A small protein with a chemically mixed surface poses a double problem. Its exposed hydrocarbon side chains favor burial, while the charged groups and backbone amides among them need new partners if water is to be displaced. The target here is the molybdopterin synthase sulfur carrier subunit from Chloroflexota, possibly one domain of the full protein, and the binder is a nanobody. Every structure below is a model, and every effect on binding is an estimate that no experiment has checked.

The target sequence is: MPLTVVVEFHGVPTVPITSKTIIFTSEQGNRITVRDVIEELLIIEPRLGGTIIDSDNNLLLSSYLGNINGEKFIEGNLDEMKDGDSLIVIPRMAGG

The starting nanobody is: QVQLQESGGGLVQPGGSLRLSCTASESVSSDDNQGWYRQISGKERELVARIIGDEGKTDYSDSVKGRFTITRDNTKNTVYLQMNSLKRGDTAVYYCNARLQDPDDYIIIWGQGTQVTVSS

Modelled complex:
Amino acid sequence: MPLTVVVEFHGVPTVPITSKTIIFTSEQGNRITVRDVIEELLIIEPRLGGTIIDSDNNLLLSSYLGNINGEKFIEGNLDEMKDGDSLIVIPRMAGG
Amino acid sequence: QVQLQESGGGLVQPGGSLRLSCTASESVSSDDNQGWYRQISGKERELVARIIGDEGKTDYSDSVKGRFTITRDNTKNTVYLQMNSLKRGDTAVYYCNARLQDPDDYIIIWGQGTQVTVSS
């Protein structure tokens, strides 16, 4: 069964995309994680590497936050994503 | 919907060679990414080689660099994996993959897999 996720960038003006739907055509029950989504984002838009994504580790750079469905901030990249989930990427506010 | 068909797998001795083919049922855009992954029994599927975008940039896992070569023939809708100097550790099911870009969508499609067994 296909697994559909949406990635949204909020308040990130340097990114040429604001929203992207990624469809993993399912075979044999593979578990999809944030790492899998980040890997596809780097293929879609390589310029995210070094700007928003640490391409060596497939993590968001520390200046950004990821949130699933507006409900849960991710830690690292092993959080599972389910069909219909949104990964929301926003800048971390550096207060000082 | 695009379908992918692998062929060319089989049994080969260590040091031998195989050429895998992956034919798409329809033309795949030059902007789309195509590649080969493998699943060693008991492990997660891993990248072997891919061709990225219309510039044809290639990417290989460290374990296959210098031994495997990916090529694409757009006139035949076919991607090839030439596998030389095969080792027992290359034994796996090899999967063809395509990543198709629509204006709003990005679709990842897998083939059914072809078994490669390296054994004496």

Residues are numbered sequentially along each chain, not by an antibody convention. Edits always refer to the binder, and each variant is built on and compared with the current lead, the best design so far. The first lead is the starting nanobody, which the model cannot place on the target with confidence.

We begin in CDR3, the third binding loop, with p.Tyr106Leu, which is predicted to be tolerated and ranks about level with the lead. A defined pose does appear: Leu106 forms backbone-to-backbone hydrogen bonds with target Thr21 and Ile23, and its side chain rests against target Ile22 and Ile44. This resembles the pairing of β-strands, but without a gain in rank the edit is set aside.

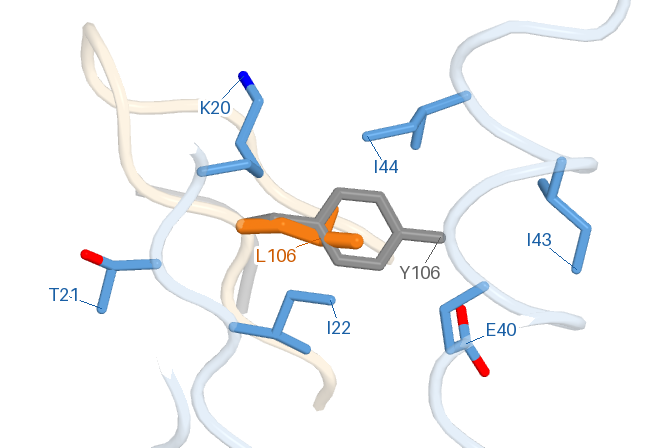
The p.Tyr106Leu edit near target Thr21, Ile22 and Ile44, with the old side chain gray, the new one orange and target residues blue. Dashes in these pictures mark polar contacts in a single prediction; a bond that most other predictions lack is treated as absent in the text.

Combining p.Tyr106Trp with p.Ile109Leu, also in CDR3, gives a variant that ranks lower. Its placement is uncertain, so neither the larger ring nor the shifted branch can be singled out.

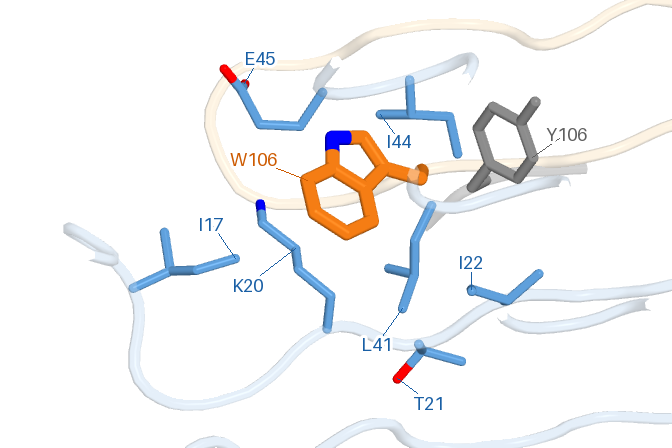
The p.Tyr106Trp edit beside target Ile22, Leu41 and Ile44.

With p.Ile108Ser, the nanobody is less likely to bind, by the model. A small hydroxyl-bearing side chain replaces a hydrophobic one in CDR3, and no reliable pose emerges to show the consequences.

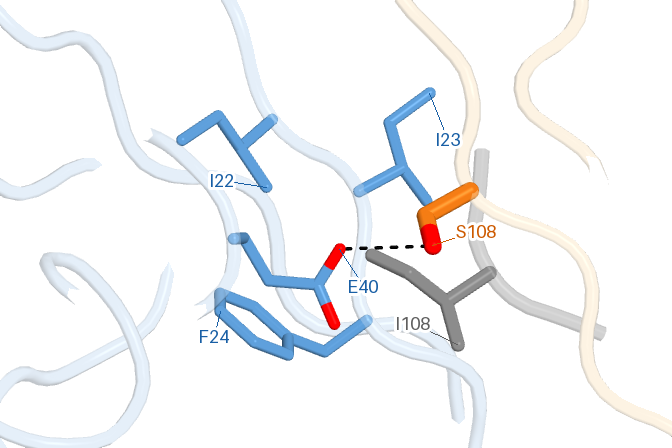
The p.Ile108Ser edit near target Ile22, Phe24 and Glu40.

The CDR3 edit p.Arg99Gly is predicted to be damaging. It removes a positive charge and loosens the backbone, but neither design docks clearly enough to tell us which matters.

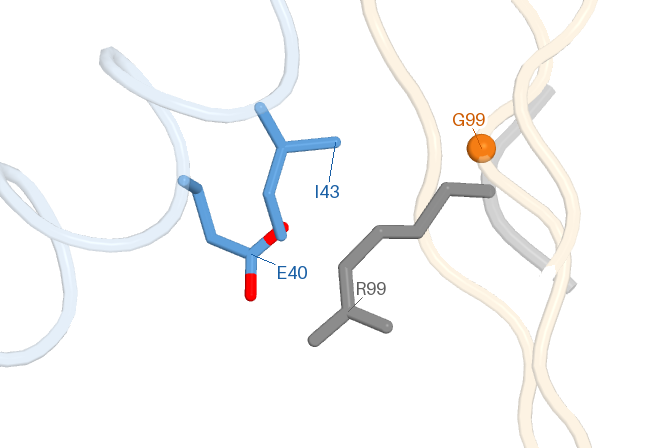
The p.Arg99Gly edit with target Glu40 and Ile43.

Next, p.Tyr106Arg and p.Ile108Ala together rank lower. The loop gains a charge and loses hydrophobic surface, and its position on the target stays unresolved.

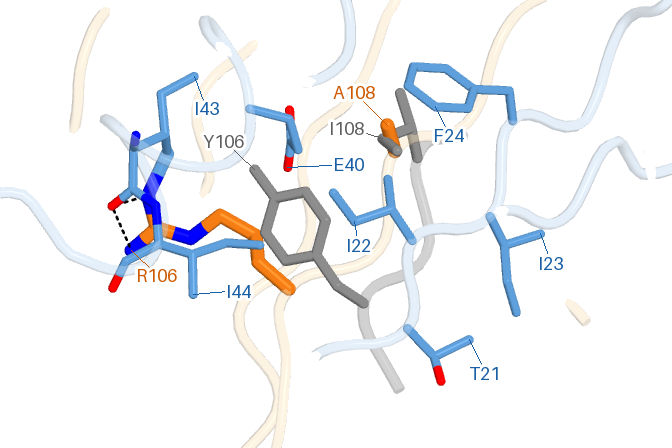
The p.Tyr106Arg and p.Ile108Ala edits near target Ile22, Phe24 and Ile44.

The CDR3 pair p.Asp104Gln and p.Ile108Val also falls below the lead. One edit removes a negative charge and the other trims a carbon, but there are no dependable contacts to interpret.

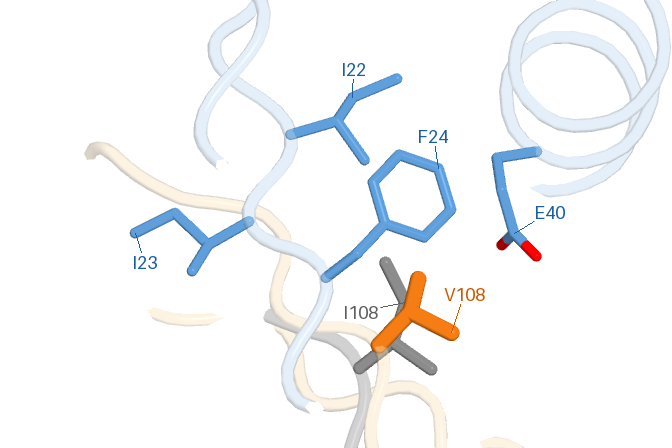
The p.Ile108Val edit beside target Ile22, Phe24 and Glu40.

A variant joining p.Asn33Asp in CDR1 to p.Asp104Phe and p.Ile107Leu in CDR3 is less likely to bind, by the model. Moving a negative charge between loops and adding a ring still leaves the binding mode undefined.

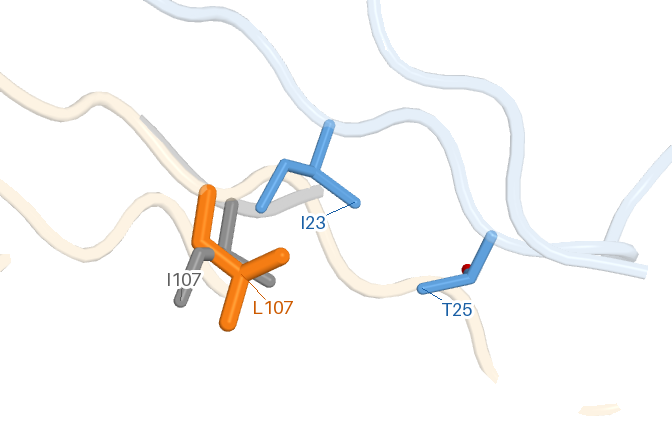
The p.Ile107Leu edit with target Ile23 and Thr25.

Together, p.Asn33Ile, p.Arg99Trp and p.Tyr106Phe are predicted to be damaging. All make the loops more hydrophobic, yet the model finds no convincing place for them.

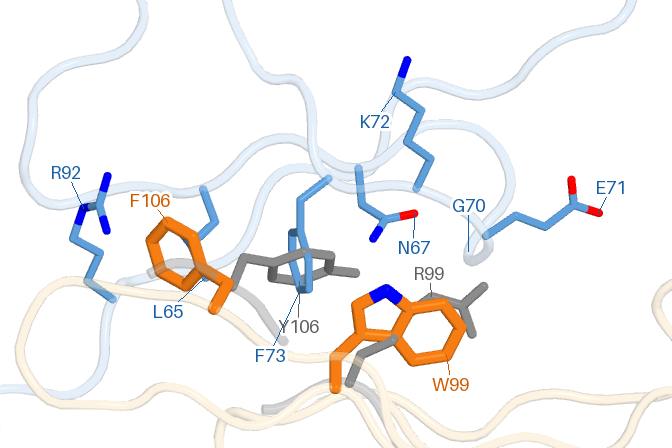
The p.Tyr106Phe and p.Arg99Trp edits near target Leu65, Phe73 and Arg92, with the old binder laid onto the new pose.

On its own, p.Arg99Phe ranks lower, again without a trustworthy pose. Since glycine and phenylalanine both fall short here, we may infer that arginine supplies something, perhaps charge, that neither flexibility nor bulk replaces.

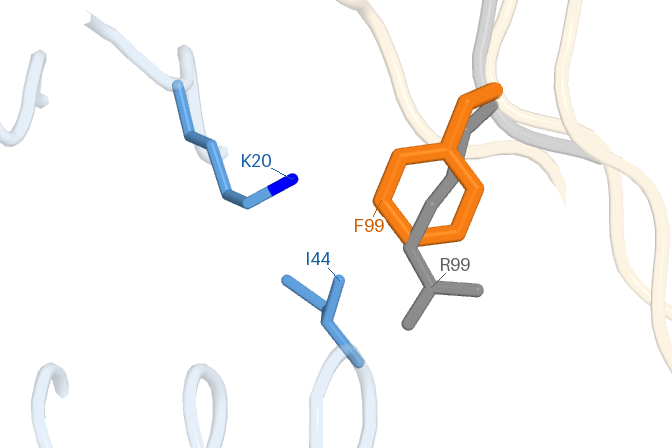
The p.Arg99Phe edit near target Lys20 and Ile44, with the old binder laid onto the new pose.

Pairing p.Asp105Val with p.Tyr106Leu is predicted to stabilize the complex, and this variant becomes the current lead. Where the start had no settled contacts, Val105 now lies against target Ile23. Leu106 again hydrogen-bonds to the backbone of target Thr21 and Ile23 while touching target Ile22 and Ile44. Because leucine alone leaves the rank about unchanged, the valine makes the difference in this setting. Its β-branched side chain favors an extended backbone and probably suits a neighboring isoleucine better than a carboxylate does.

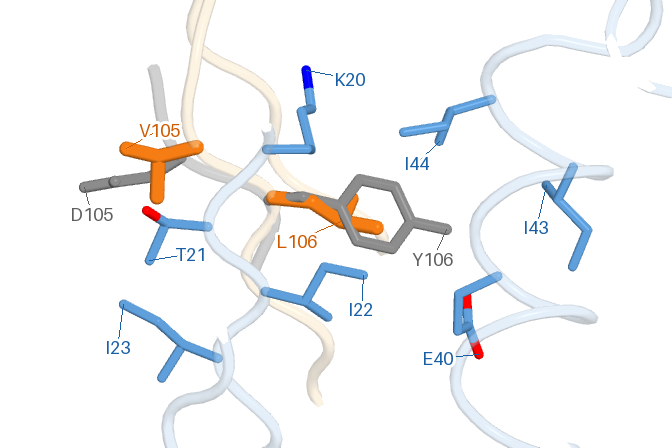
The p.Asp105Val and p.Tyr106Leu edits with target Thr21, Ile22, Ile23 and Ile44.

Adding p.Asn33Thr, p.Asp102Ile and p.Ile109Asn is predicted to be severely damaging. In the lead, Asn33 grazes target Ile43, Asp102 in CDR3 has a backbone hydrogen bond to target Lys20, and Ile109 brushes target Thr25. The variant loses its defined pose altogether, and the blame cannot be divided among the edits.

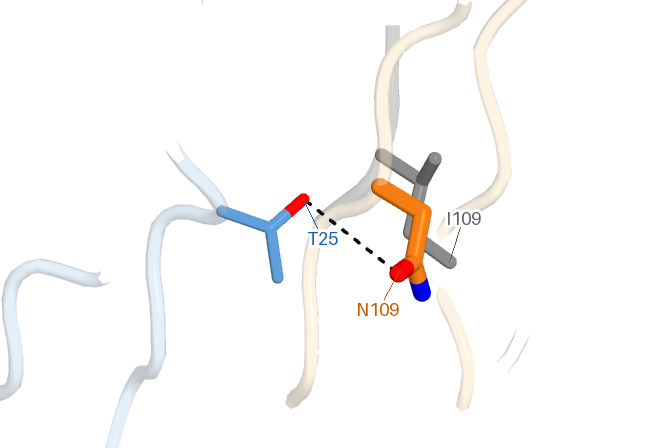
The p.Ile109Asn edit beside target Thr25.

The single edit p.Ile107His ranks far lower. Ile107 sits against target Ile23, whereas with histidine the model can no longer place the binder reliably. A polar ring may be a poorer partner for that hydrocarbon surface.

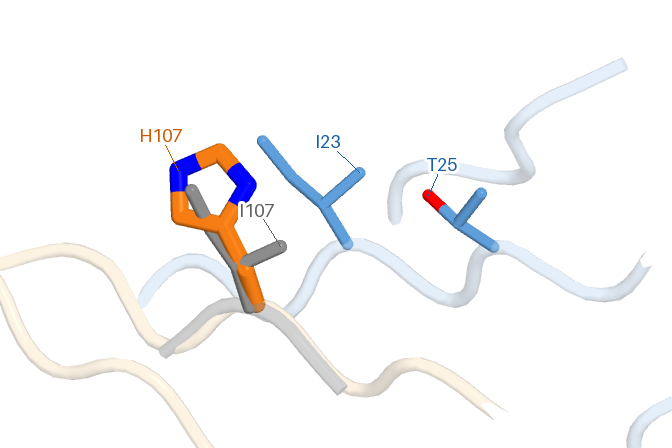
The p.Ile107His edit near target Ile23 and Thr25.

The combination of p.Leu106Ile and p.Ile107Val is predicted to destabilize the complex. Ile106 keeps the backbone bonds and the contact with target Ile44, but touches target Lys20 instead of Ile22. Val107 still meets target Ile23. Nearby, binder Val105 gains contact with target Thr21, while binder Gln101 loses target Ile44. Poorer hydrophobic packing is a plausible cause, though neither edit is tested alone.

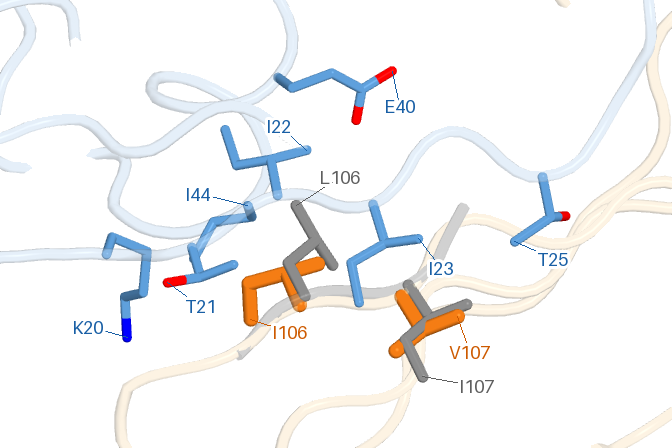
The p.Leu106Ile and p.Ile107Val edits among target Lys20, Ile22, Ile23 and Ile44.

With p.Gln101Asn in CDR3, the nanobody is more likely to bind, by the model, and we carry the edit forward. Gln101 packs against target Ile44; Asn101 keeps that contact and adds a hydrogen bond to target Lys20. The shorter side chain presumably positions its amide better, enough to outweigh the lost contact between binder Ile108 and target Ile22.

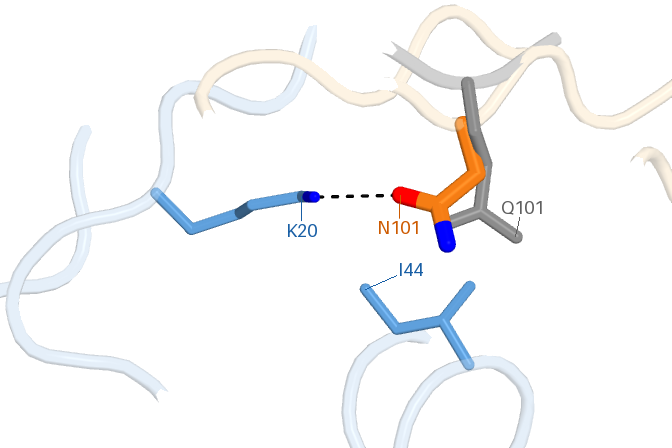
The p.Gln101Asn edit with target Lys20 and Ile44.

On this new lead, p.Ile107His ranks lower. This time the pose survives: histidine contacts target Ile23 as isoleucine did, and binder Ile108 regains target Ile22. The contacts alone do not explain the decline, although the milder penalty suggests that the Asn101 design better accommodates a less hydrophobic residue here.

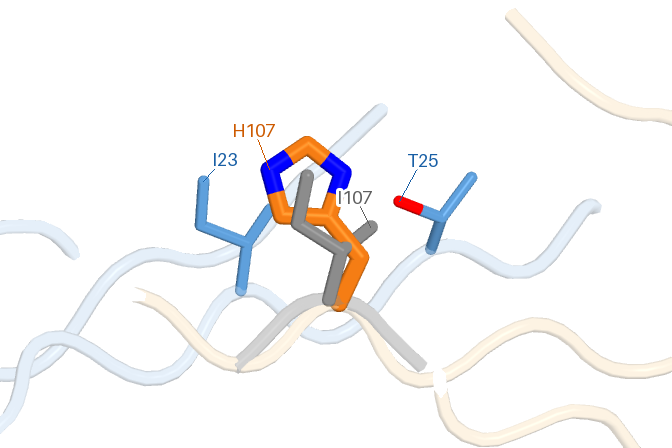
The p.Ile107His edit beside target Ile23 and Thr25.

The edit p.Asp102Thr is predicted to be tolerated, with no real change in rank, so the lead keeps aspartate. Both residues make the backbone hydrogen bond to target Lys20, suggesting that the negative charge contributes little.

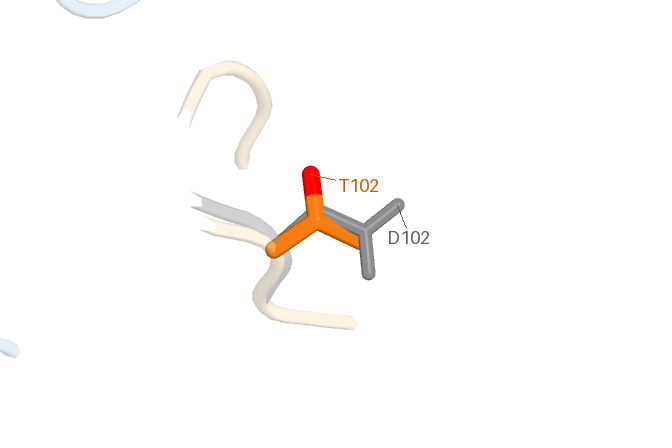
The p.Asp102Thr edit, with no target residue close enough to be drawn.

A variant carrying p.Asn33Glu and p.Arg99Lys is less likely to bind, by the model. Position 33 only skims target Ile43 before and after. Lys99, like Arg99, forms a salt bridge with target Glu40 and packs against target Ile43. The unchanged contacts leave the loss unexplained; either the new acid or the loss of arginine's broad guanidinium group could be responsible.

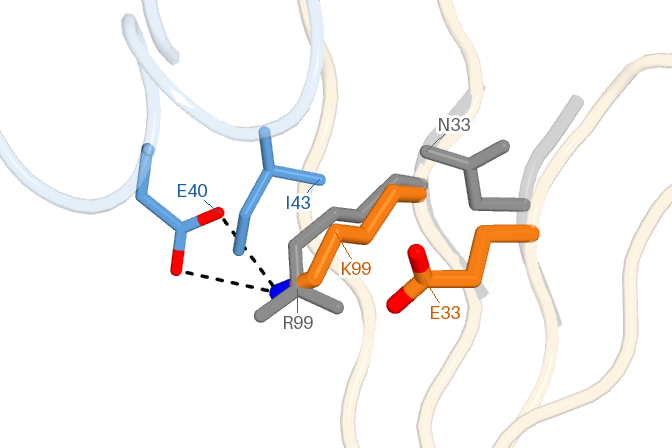
The p.Arg99Lys and p.Asn33Glu edits with target Glu40 and Ile43.

Combining p.Arg50Ser in CDR2 with p.Ile107His and p.Ile108Val is predicted to be advantageous, and the variant takes the lead. Arg50 lightly touches target Ile43, whereas Ser50 makes no lasting contact. His107 preserves the packing on target Ile23. Val108 gives up an additional hydrogen bond to target Thr25, but keeps isoleucine's backbone pairing with target Ile23 and Thr25 and its packing on target Phe24 and Glu40. In the framework, binder Trp110 now pairs with the backbone of target Thr25, and binder Gln112 reaches target Glu27, so a longer paired segment may explain the gain. Since histidine alone ranks lower on the same lead, the benefit presumably comes from the other edits or from their combination with it.

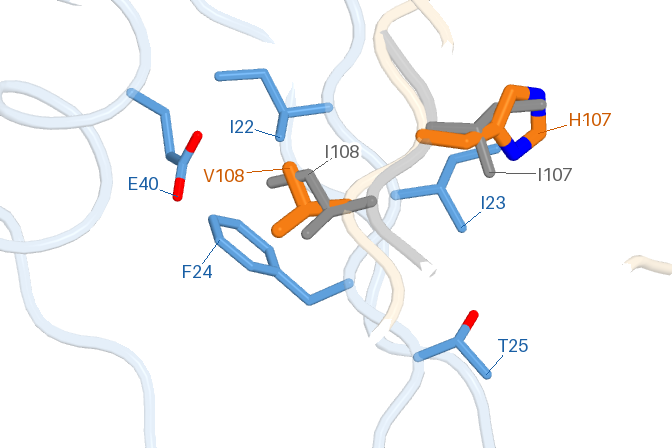
The p.Ile108Val and p.Ile107His edits along target Ile23, Phe24 and Thr25.

This variant is the best overall, ranking far above the start with a confidently modeled interface. It carries p.Arg50Ser, p.Gln101Asn, p.Asp105Val, p.Tyr106Leu, p.Ile107His and p.Ile108Val.

Its sequence is: QVQLQESGGGLVQPGGSLRLSCTASESVSSDDNQGWYRQISGKERELVASIIGDEGKTDYSDSVKGRFTITRDNTKNTVYLQMNSLKRGDTAVYYCNARLNDPDVLHVIWGQGTQVTVSS

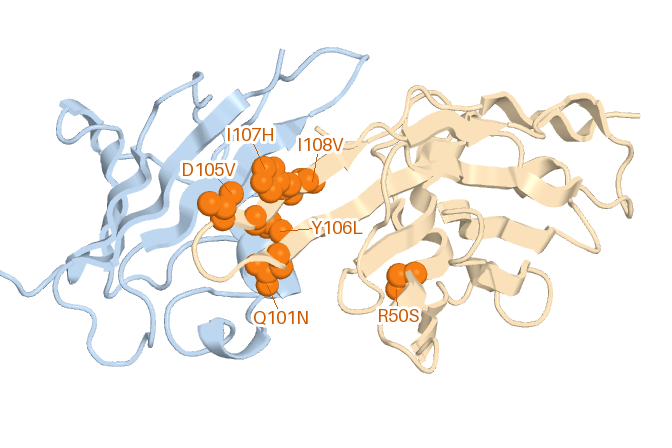
The whole final complex, with the target pale blue, the binder pale orange and side chains that differ from the start as orange spheres.

For this target, the predictions favor a binder that lays an extended strand alongside target residues 21 to 25. Binder Asp104, Leu106, Val108 and Trp110 supply the backbone pairing with target Thr21, Ile23 and Thr25. The side chains favored along that strand are mostly aliphatic: valine at 105 against target Thr21 and Ile23, leucine at 106 against target Ile22 and Ile44, and valine or isoleucine at 108 against target Phe24. Position 107 covers target Ile23 and prefers isoleucine when changed alone.

Around this core, the models favor a short amide at 101 for target Lys20 and arginine at 99 for target Glu40 and Ile43, while position 102 accepts either aspartate or threonine. The framework extends the interface: binder Glu44 forms a salt bridge with target Arg35, and binder Tyr95, Gly111 and Gln112 meet target Gln28, though none of these positions is varied. The predictions argue against an acid at 105 beside Leu106, glycine or phenylalanine at 99, serine at 108, and histidine at 107 without accompanying edits. The cautions at 99 and 108 are the least certain, because they come from designs that lack a defined pose.